# Mutating a nanobody against an HPt domain-containing protein

The target, an HPt domain-containing protein: MTDKPHLDEEALAELQDVMEDEFEVLIQTYLADSRTRLDSLRQNLEAGDADAFAKTAHSFKGSCINIGAPCLGALCMEAEQAGKAGNLDEAEPIVEAIEVEFSEVTTRLKSFGEST

The starting nanobody, numbered sequentially along its chain: QVQLVETGGGSVQAGDSLTLSCAASERLSDDTILGWYRQVPGKEREPVAALLVGSPVPNYADSVEGRFTISRDNAKNTMYLRMSSLKPEDTAVYYCAAIVLRGPGRYESYWGQGTQVTVSS

Here is the predicted structure of the unmutated complex.
Amino acid sequence: MTDKPHLDEEALAELQDVMEDEFEVLIQTYLADSRTRLDSLRQNLEAGDADAFAKTAHSFKGSCINIGAPCLGALCMEAEQAGKAGNLDEAEPIVEAIEVEFSEVTTRLKSFGEST
Amino acid sequence: QVQLVETGGGSVQAGDSLTLSCAASERLSDDTILGWYRQVPGKEREPVAALLVGSPVPNYADSVEGRFTISRDNAKNTMYLRMSSLKPEDTAVYYCAAIVLRGPGRYESYWGQGTQVTVSS
């Protein structure tokens, strides 16, 4: 489940090398969007809204794949599957894992822009 | 190929407002990041504001947060930058750009020609 890397660092390094000032925009936009998606997942879980939960997890998974965050993407896929099954009792630990992994991804992406 | 056209630049006084427009020649995919950048002559171009077409969660540079607002009209394929409380430091050429991710490590970008904003004290 969590044996995937936090970031596809080779792919991100290639983007950083060629994107110049666009790279920071990419990272900041991803982080802002992801924060909103994570907050929505928590809200949907608390409301018991399995359909909204699954839809939010699906879109979050897509953005993780595009940025190169495979571990977080896999967790979002698990959340999507739980929501589609209407099984929100199992979703709480999945959302907790997403929160922890997103914190890790955030730290790594911010440091990535500062490293050489 | 996507073409982006900026309009709305001009000369104003400190404290005034302006709204810039960026019209796209075609509908942009949901995974497109639309952004505003600015460049003062002799300095590096810097990002100002951005959002994702499919999920328009704005992101702003610290220097403009609280004063500038990015928004989008999906029906018109047009992005806006509302600039209020303008300062002389905001004087620059403003560019709109679109970033399209094609998977990890792959992207395309498209840039407008730029529009001048001049803020006098």

Nothing here was measured at the bench: all structures and changes in binding are computed predictions.

## Trial 1: A50F and L52I

In the binder's CDR2, A50 grazes target V25 and T29, and L52 grazes T29 and D33. With A50F and L52I, predicted binding is far weaker, so the starting design remains the reference. No reliable complex emerges. Phenylalanine may be too bulky here, though either mutation could be responsible.

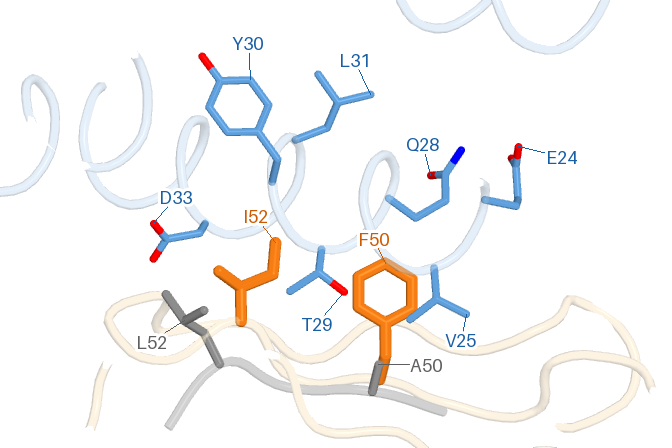
A50F and L52I laid onto the earlier pose near target V25, T29 and D33, with old side chains gray, new ones orange and target residues blue. Here and below, any dashes link polar atoms that lie close in one sampled model; the text follows the consensus of the predictions, so the two can differ.

## Trial 2: S55T and Y107F

Binder S55 hydrogen-bonds to target D33, while Y107 in CDR3 packs against L15, V18 and M19 and bonds to the V18 backbone. S55T with Y107F gives much weaker predicted binding and is discarded. The pose is uncertain, leaving threonine's added methyl and tyrosine's lost hydroxyl both suspect.

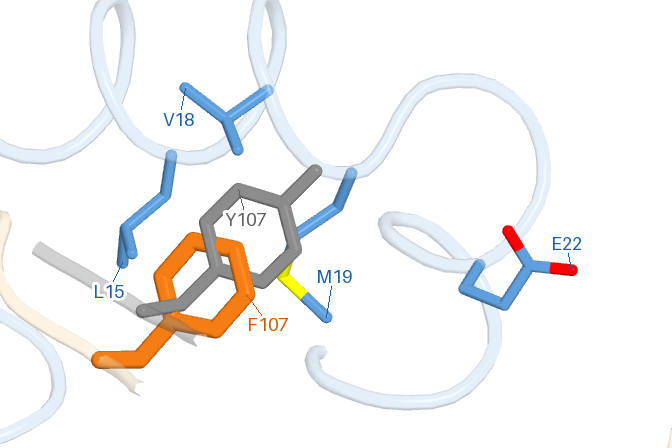
Y107F beside target L15, V18, M19 and E22.

## Trial 3: I33A

I33A shortens a CDR1 side chain resting on target L26 and T29. Predicted binding becomes far weaker, and the reference keeps isoleucine. The model cannot place this variant reliably, plausibly because alanine is too small to cover that surface.

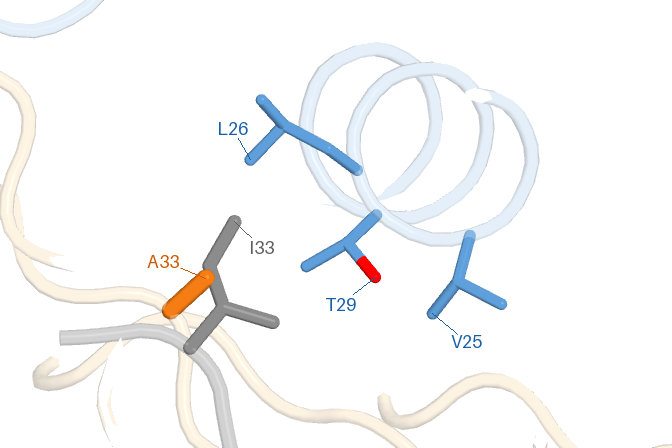
I33A near target V25, L26 and T29.

## Trial 4: G54E

G54E adds an acid at a CDR2 position with no lasting target contact. Predicted binding is weaker, so glycine stays. E54 does form a salt bridge with target R37 and touches target S59, but these gains cannot explain the outcome. Perhaps the loop needs glycine's flexibility.

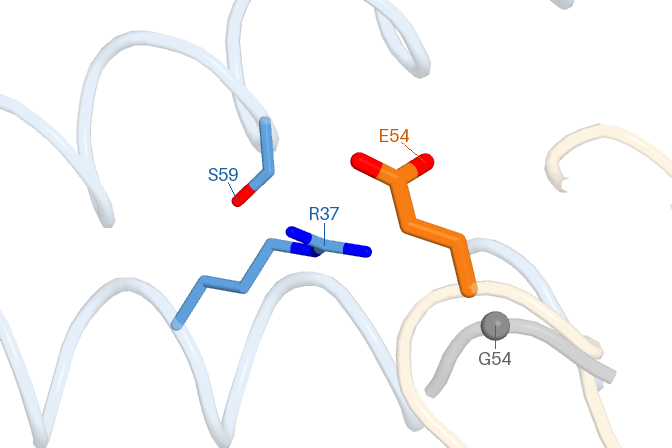
G54E with target R37 and S59.

## Trial 5: I33M and N59H

Binder I33 covers target L26 and T29, and binder N59 in CDR2 leans on Q28. I33M and N59H together leave predicted binding much weaker and are dropped. No trustworthy pose results. Flexible methionine may fit less snugly than branched isoleucine, but histidine could equally be the cause.

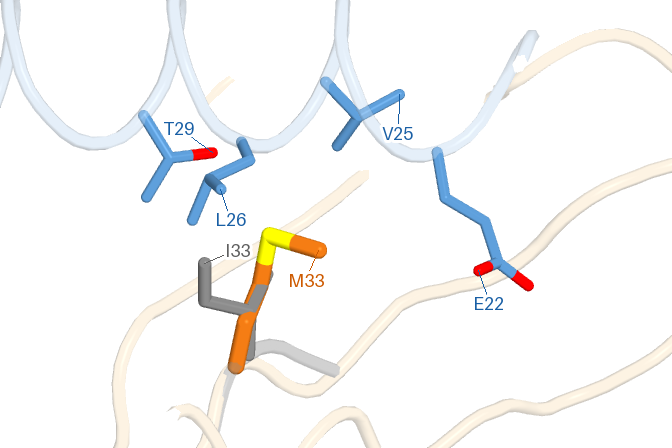
I33M near target E22, V25, L26 and T29.

## Trial 6: L52S and L101F

Binder L52 only brushes target T29 and D33, while L101 in CDR3 lies against L26 and N66. With L52S and L101F, predicted binding is stronger, and this becomes the reference.

S52 hydrogen-bonds to target D33 and F101 keeps leucine's partners, although binder Y107 loses its bond to the V18 backbone. A hydroxyl probably suits the aspartate, and a ring may cover L26 more fully, but their contributions cannot be separated.

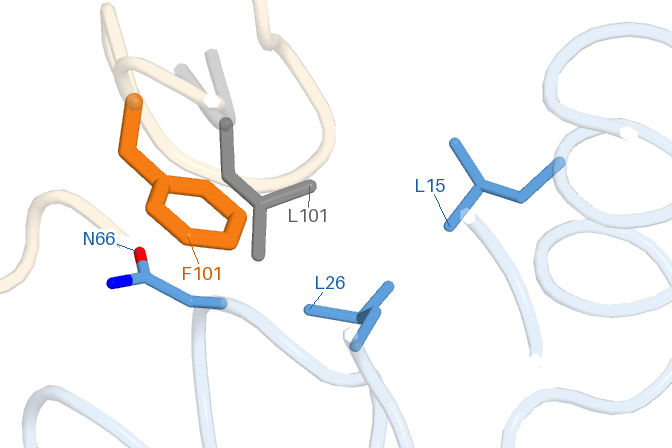
L101F among target L15, L26 and N66.

## Trial 7: S55H and S109D

In the reference, binder S55 now simply packs against target D33, and S109 in CDR3 hydrogen-bonds to E22. S55H and S109D make predicted binding stronger, and both carry forward.

H55 bonds to the target's D33 backbone and spreads over D33, T36 and R37. D109 sits against E22 despite their like charges. Binder P47 gains contact with D21, and Y107 recovers its V18 bond. Histidine's broader reach may help, though this pair cannot establish that.

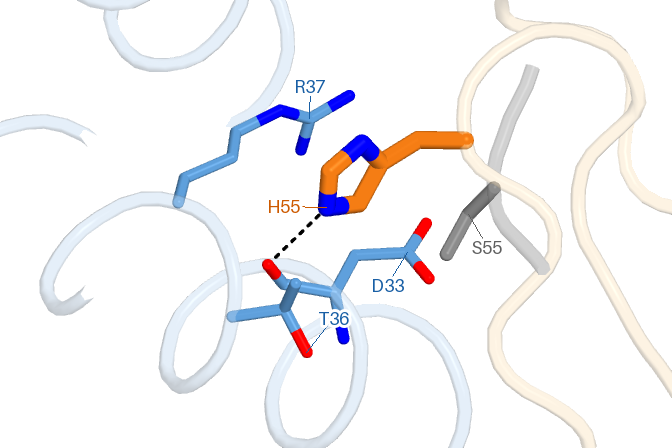
S55H against target D33, T36 and R37.

## Trial 8: A50K and H55N

Binder A50 lightly touches target V25 and T29, while H55 spans D33, T36 and R37 and bonds to the D33 backbone. Predicted binding is far weaker with A50K and H55N, so neither is kept. The pose is unresolved. Lysine, like phenylalanine, may crowd position 50, and asparagine offers less surface than histidine.

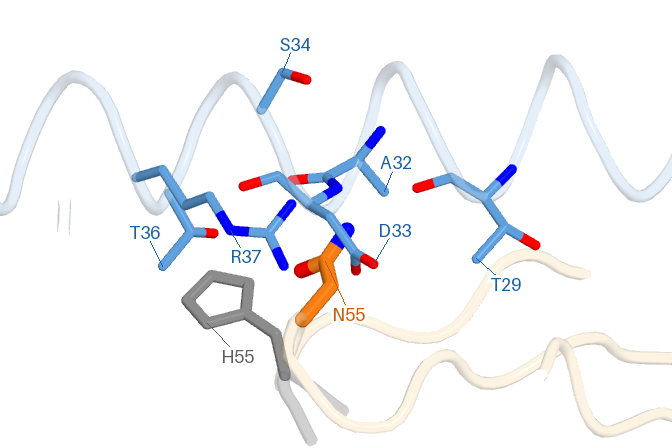
H55N laid onto the earlier pose near target D33, T36 and R37.

## Trial 9: N59D and A98G

Binder N59 rests on target Q28 and now hydrogen-bonds to T29, while A98 in CDR3 skims E22. N59D plus A98G yields much weaker predicted binding, and the reference stands. No dependable complex is found. Aspartate lacks asparagine's hydrogen-bond donor and glycine may loosen the loop; either could matter.

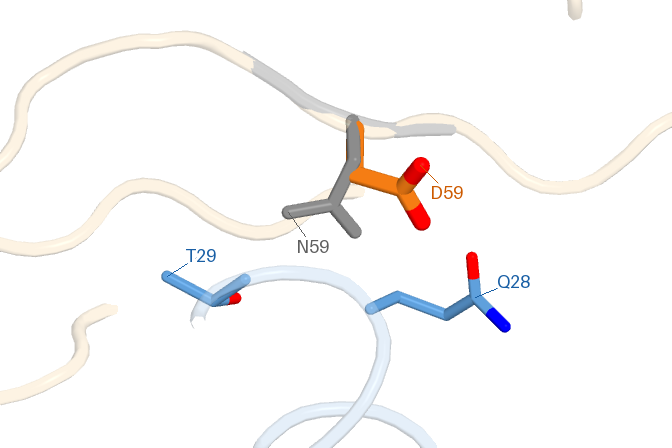
N59D laid onto the earlier pose beside target Q28 and T29.

## Trial 10: I99E and F101S

In the binder's CDR3, I99 contacts target M19 and E22, and F101 contacts L26 and N66. After I99E and F101S, predicted binding is far weaker and the pair is set aside. Its placement is uncertain, but both mutations remove hydrophobic surface, and glutamate could also repel E22.

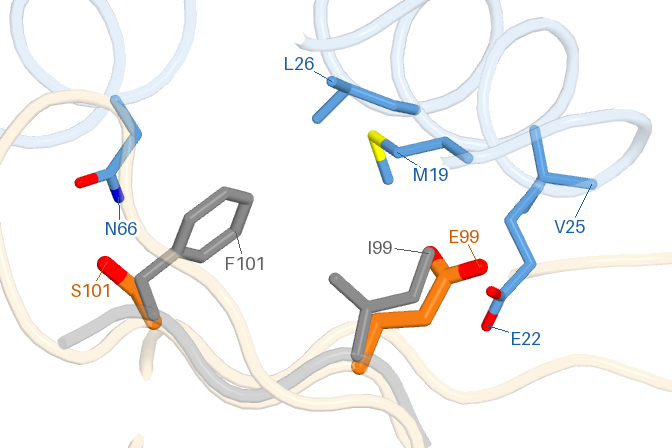
I99E and F101S laid onto the earlier pose near target M19, E22, L26 and N66.

## Trial 11: D109S

D109S restores serine where the binder's aspartate lies against the similarly charged target E22. Predicted binding is much weaker, so D109 stays.

S109 hydrogen-bonds to E22, but the pose shifts. Binder I33 loses target L26, and binder Y37 trades D21 and E22 for a bond to T29. Binder P47 reaches Q28, and S52 bonds to target R37. Aspartate apparently helps hold this design's orientation, though its local contacts do not show how.

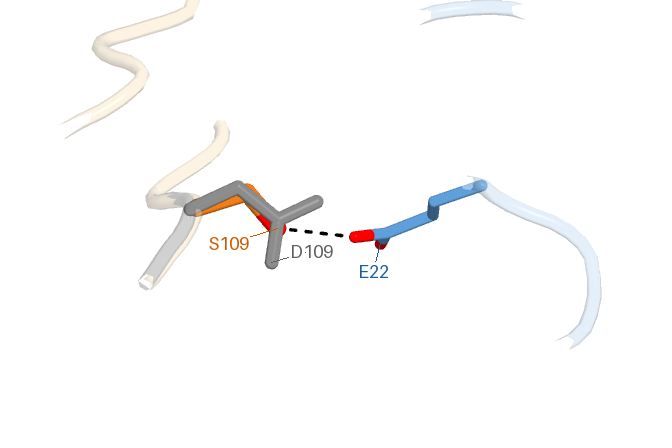
D109S beside target E22, with the old binder laid onto the new pose.

## Trial 12: G105L

G105L adds a hydrophobic side chain where the binder's CDR3 only grazes target L15. Predicted binding is stronger, making this the new reference.

L105 nestles against target D8, A11, L12, I67 and G68, and its backbone hydrogen-bonds to that of N66. Filling this largely nonpolar patch probably outweighs the accompanying loss of binder Y107's bond to V18.

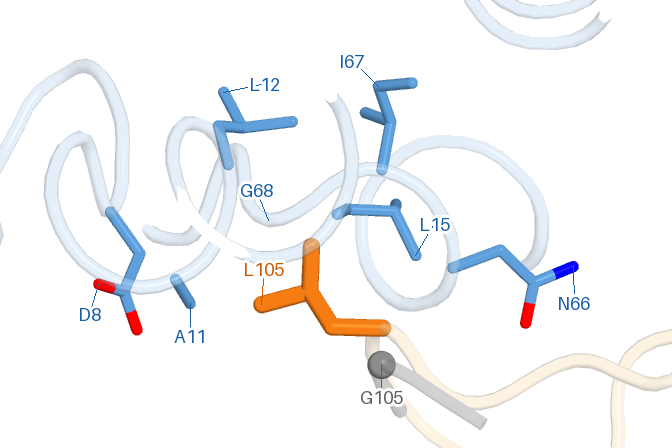
G105L among target D8, A11, L12, L15, N66, I67 and G68.

## Trial 13: L51F and Y107F

Binder L51 in CDR2 brushes target T29, and Y107 covers L15, V18 and M19. L51F with Y107F gives weaker predicted binding and is not retained. Both phenylalanines keep the old partners, and Y107's hydrogen bond was already absent, so the contacts offer no explanation.

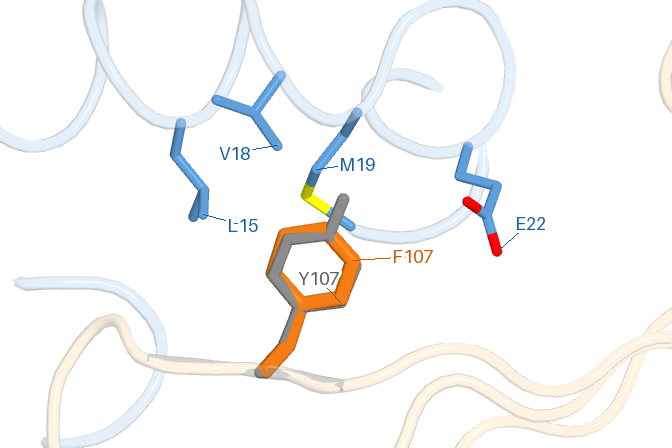
Y107F against target L15, V18, M19 and E22.

## Trial 14: I99L and F101G

Binder I99 sits on target M19 and E22, and F101 on L26 and N66. Predicted binding is weaker with I99L and F101G, leaving the reference unchanged.

L99 keeps isoleucine's partners, but G101 makes no lasting contact. Binder Y107 trades M19 for L26, binder D31 loses its bond to N66, and H55 leaves T36. The missing ring is the likelier cause, though it is not isolated.

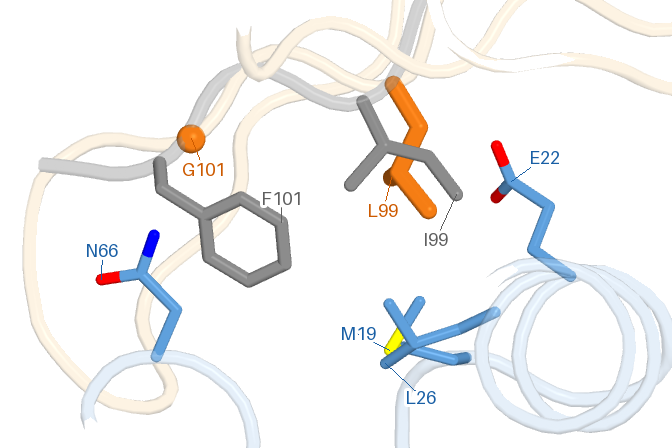
I99L and F101G near target M19, E22, L26 and N66.

## Trial 15: A97R

A97R places a positive charge where the base of the binder's CDR3 skims target E22. Predicted binding is far weaker, and alanine is retained. No credible pose is obtained; arginine may be too large to fit, even beside an opposite charge.

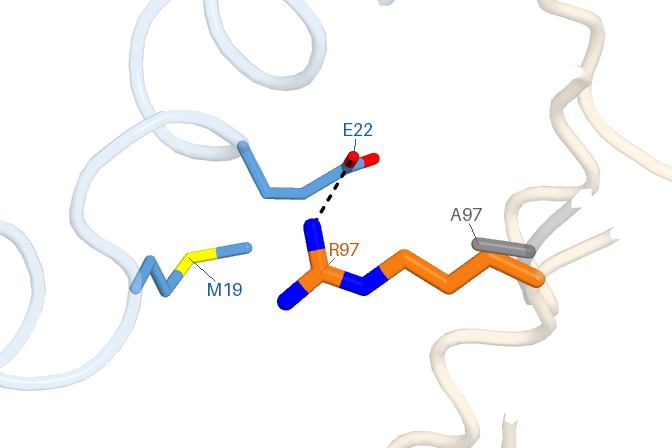
A97R near target M19 and E22.

## Trial 16: I33A

I33A is now made in the current reference, where binder I33 still rests on target L26 and T29. Once again predicted binding is much weaker, and isoleucine stays. A33 touches T29 but not L26, and binder H55 loses its bond to the target's D33 backbone. Isoleucine's bulk probably helps seat the neighboring loop too.

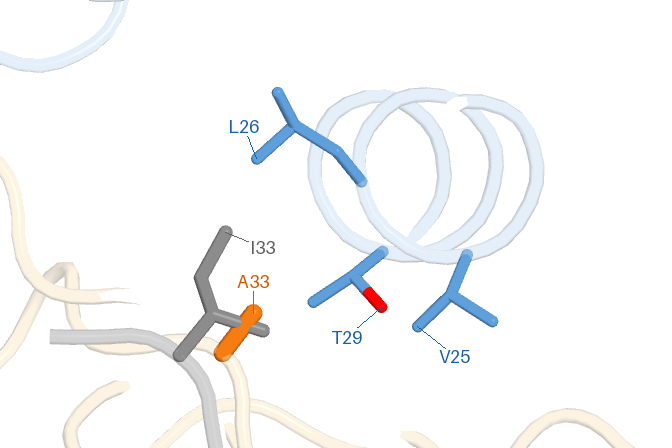
I33A beside target V25, L26 and T29.

## The final design

The best design, from trial 12, carries L52S, S55H, L101F, G105L and S109D: QVQLVETGGGSVQAGDSLTLSCAASERLSDDTILGWYRQVPGKEREPVAALSVGHPVPNYADSVEGRFTISRDNAKNTMYLRMSSLKPEDTAVYYCAAIVFRGPLRYEDYWGQGTQVTVSS

Its interface is modelled with confidence, and its predicted binding is far stronger than the starting nanobody's.

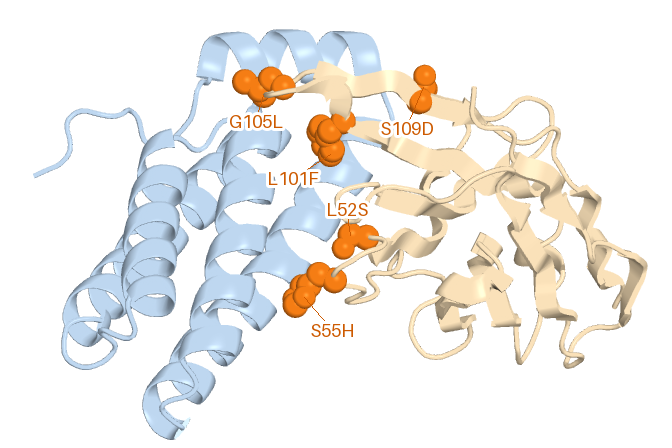
The whole final complex, with the target pale blue, the binder pale orange and side chains that differ from the start as orange spheres.

## What this target wants from a binder

The predictions favor hydrophobic cover on the target's helices. Single mutations support binder I33 over target L26 and T29, and L105 against A11, L12 and I67. Paired mutations suggest keeping nonpolar bulk at binder I99, over M19, and at F101 and Y107, over L26 and the L15, V18 and M19 patch respectively.

Around target D33, the favored design uses hydrogen-bonding side chains, a small S52 and a broader H55, with binder N59 bonding to T29 and D31 to N66. Its framework, never mutated here, contributes an R45 salt bridge to target D21 and packing from Y37, P47 and W111 around D21, E22 and V25.

The predictions argue against shrinking binder I33 or putting arginine at 97, and more tentatively against enlarging A50 or shrinking F101. They also caution against choosing by charge alone: glutamate at binder 54 gains a salt bridge yet weakens predicted binding, while aspartate at 109 is favored over serine in the later design despite lying beside target E22.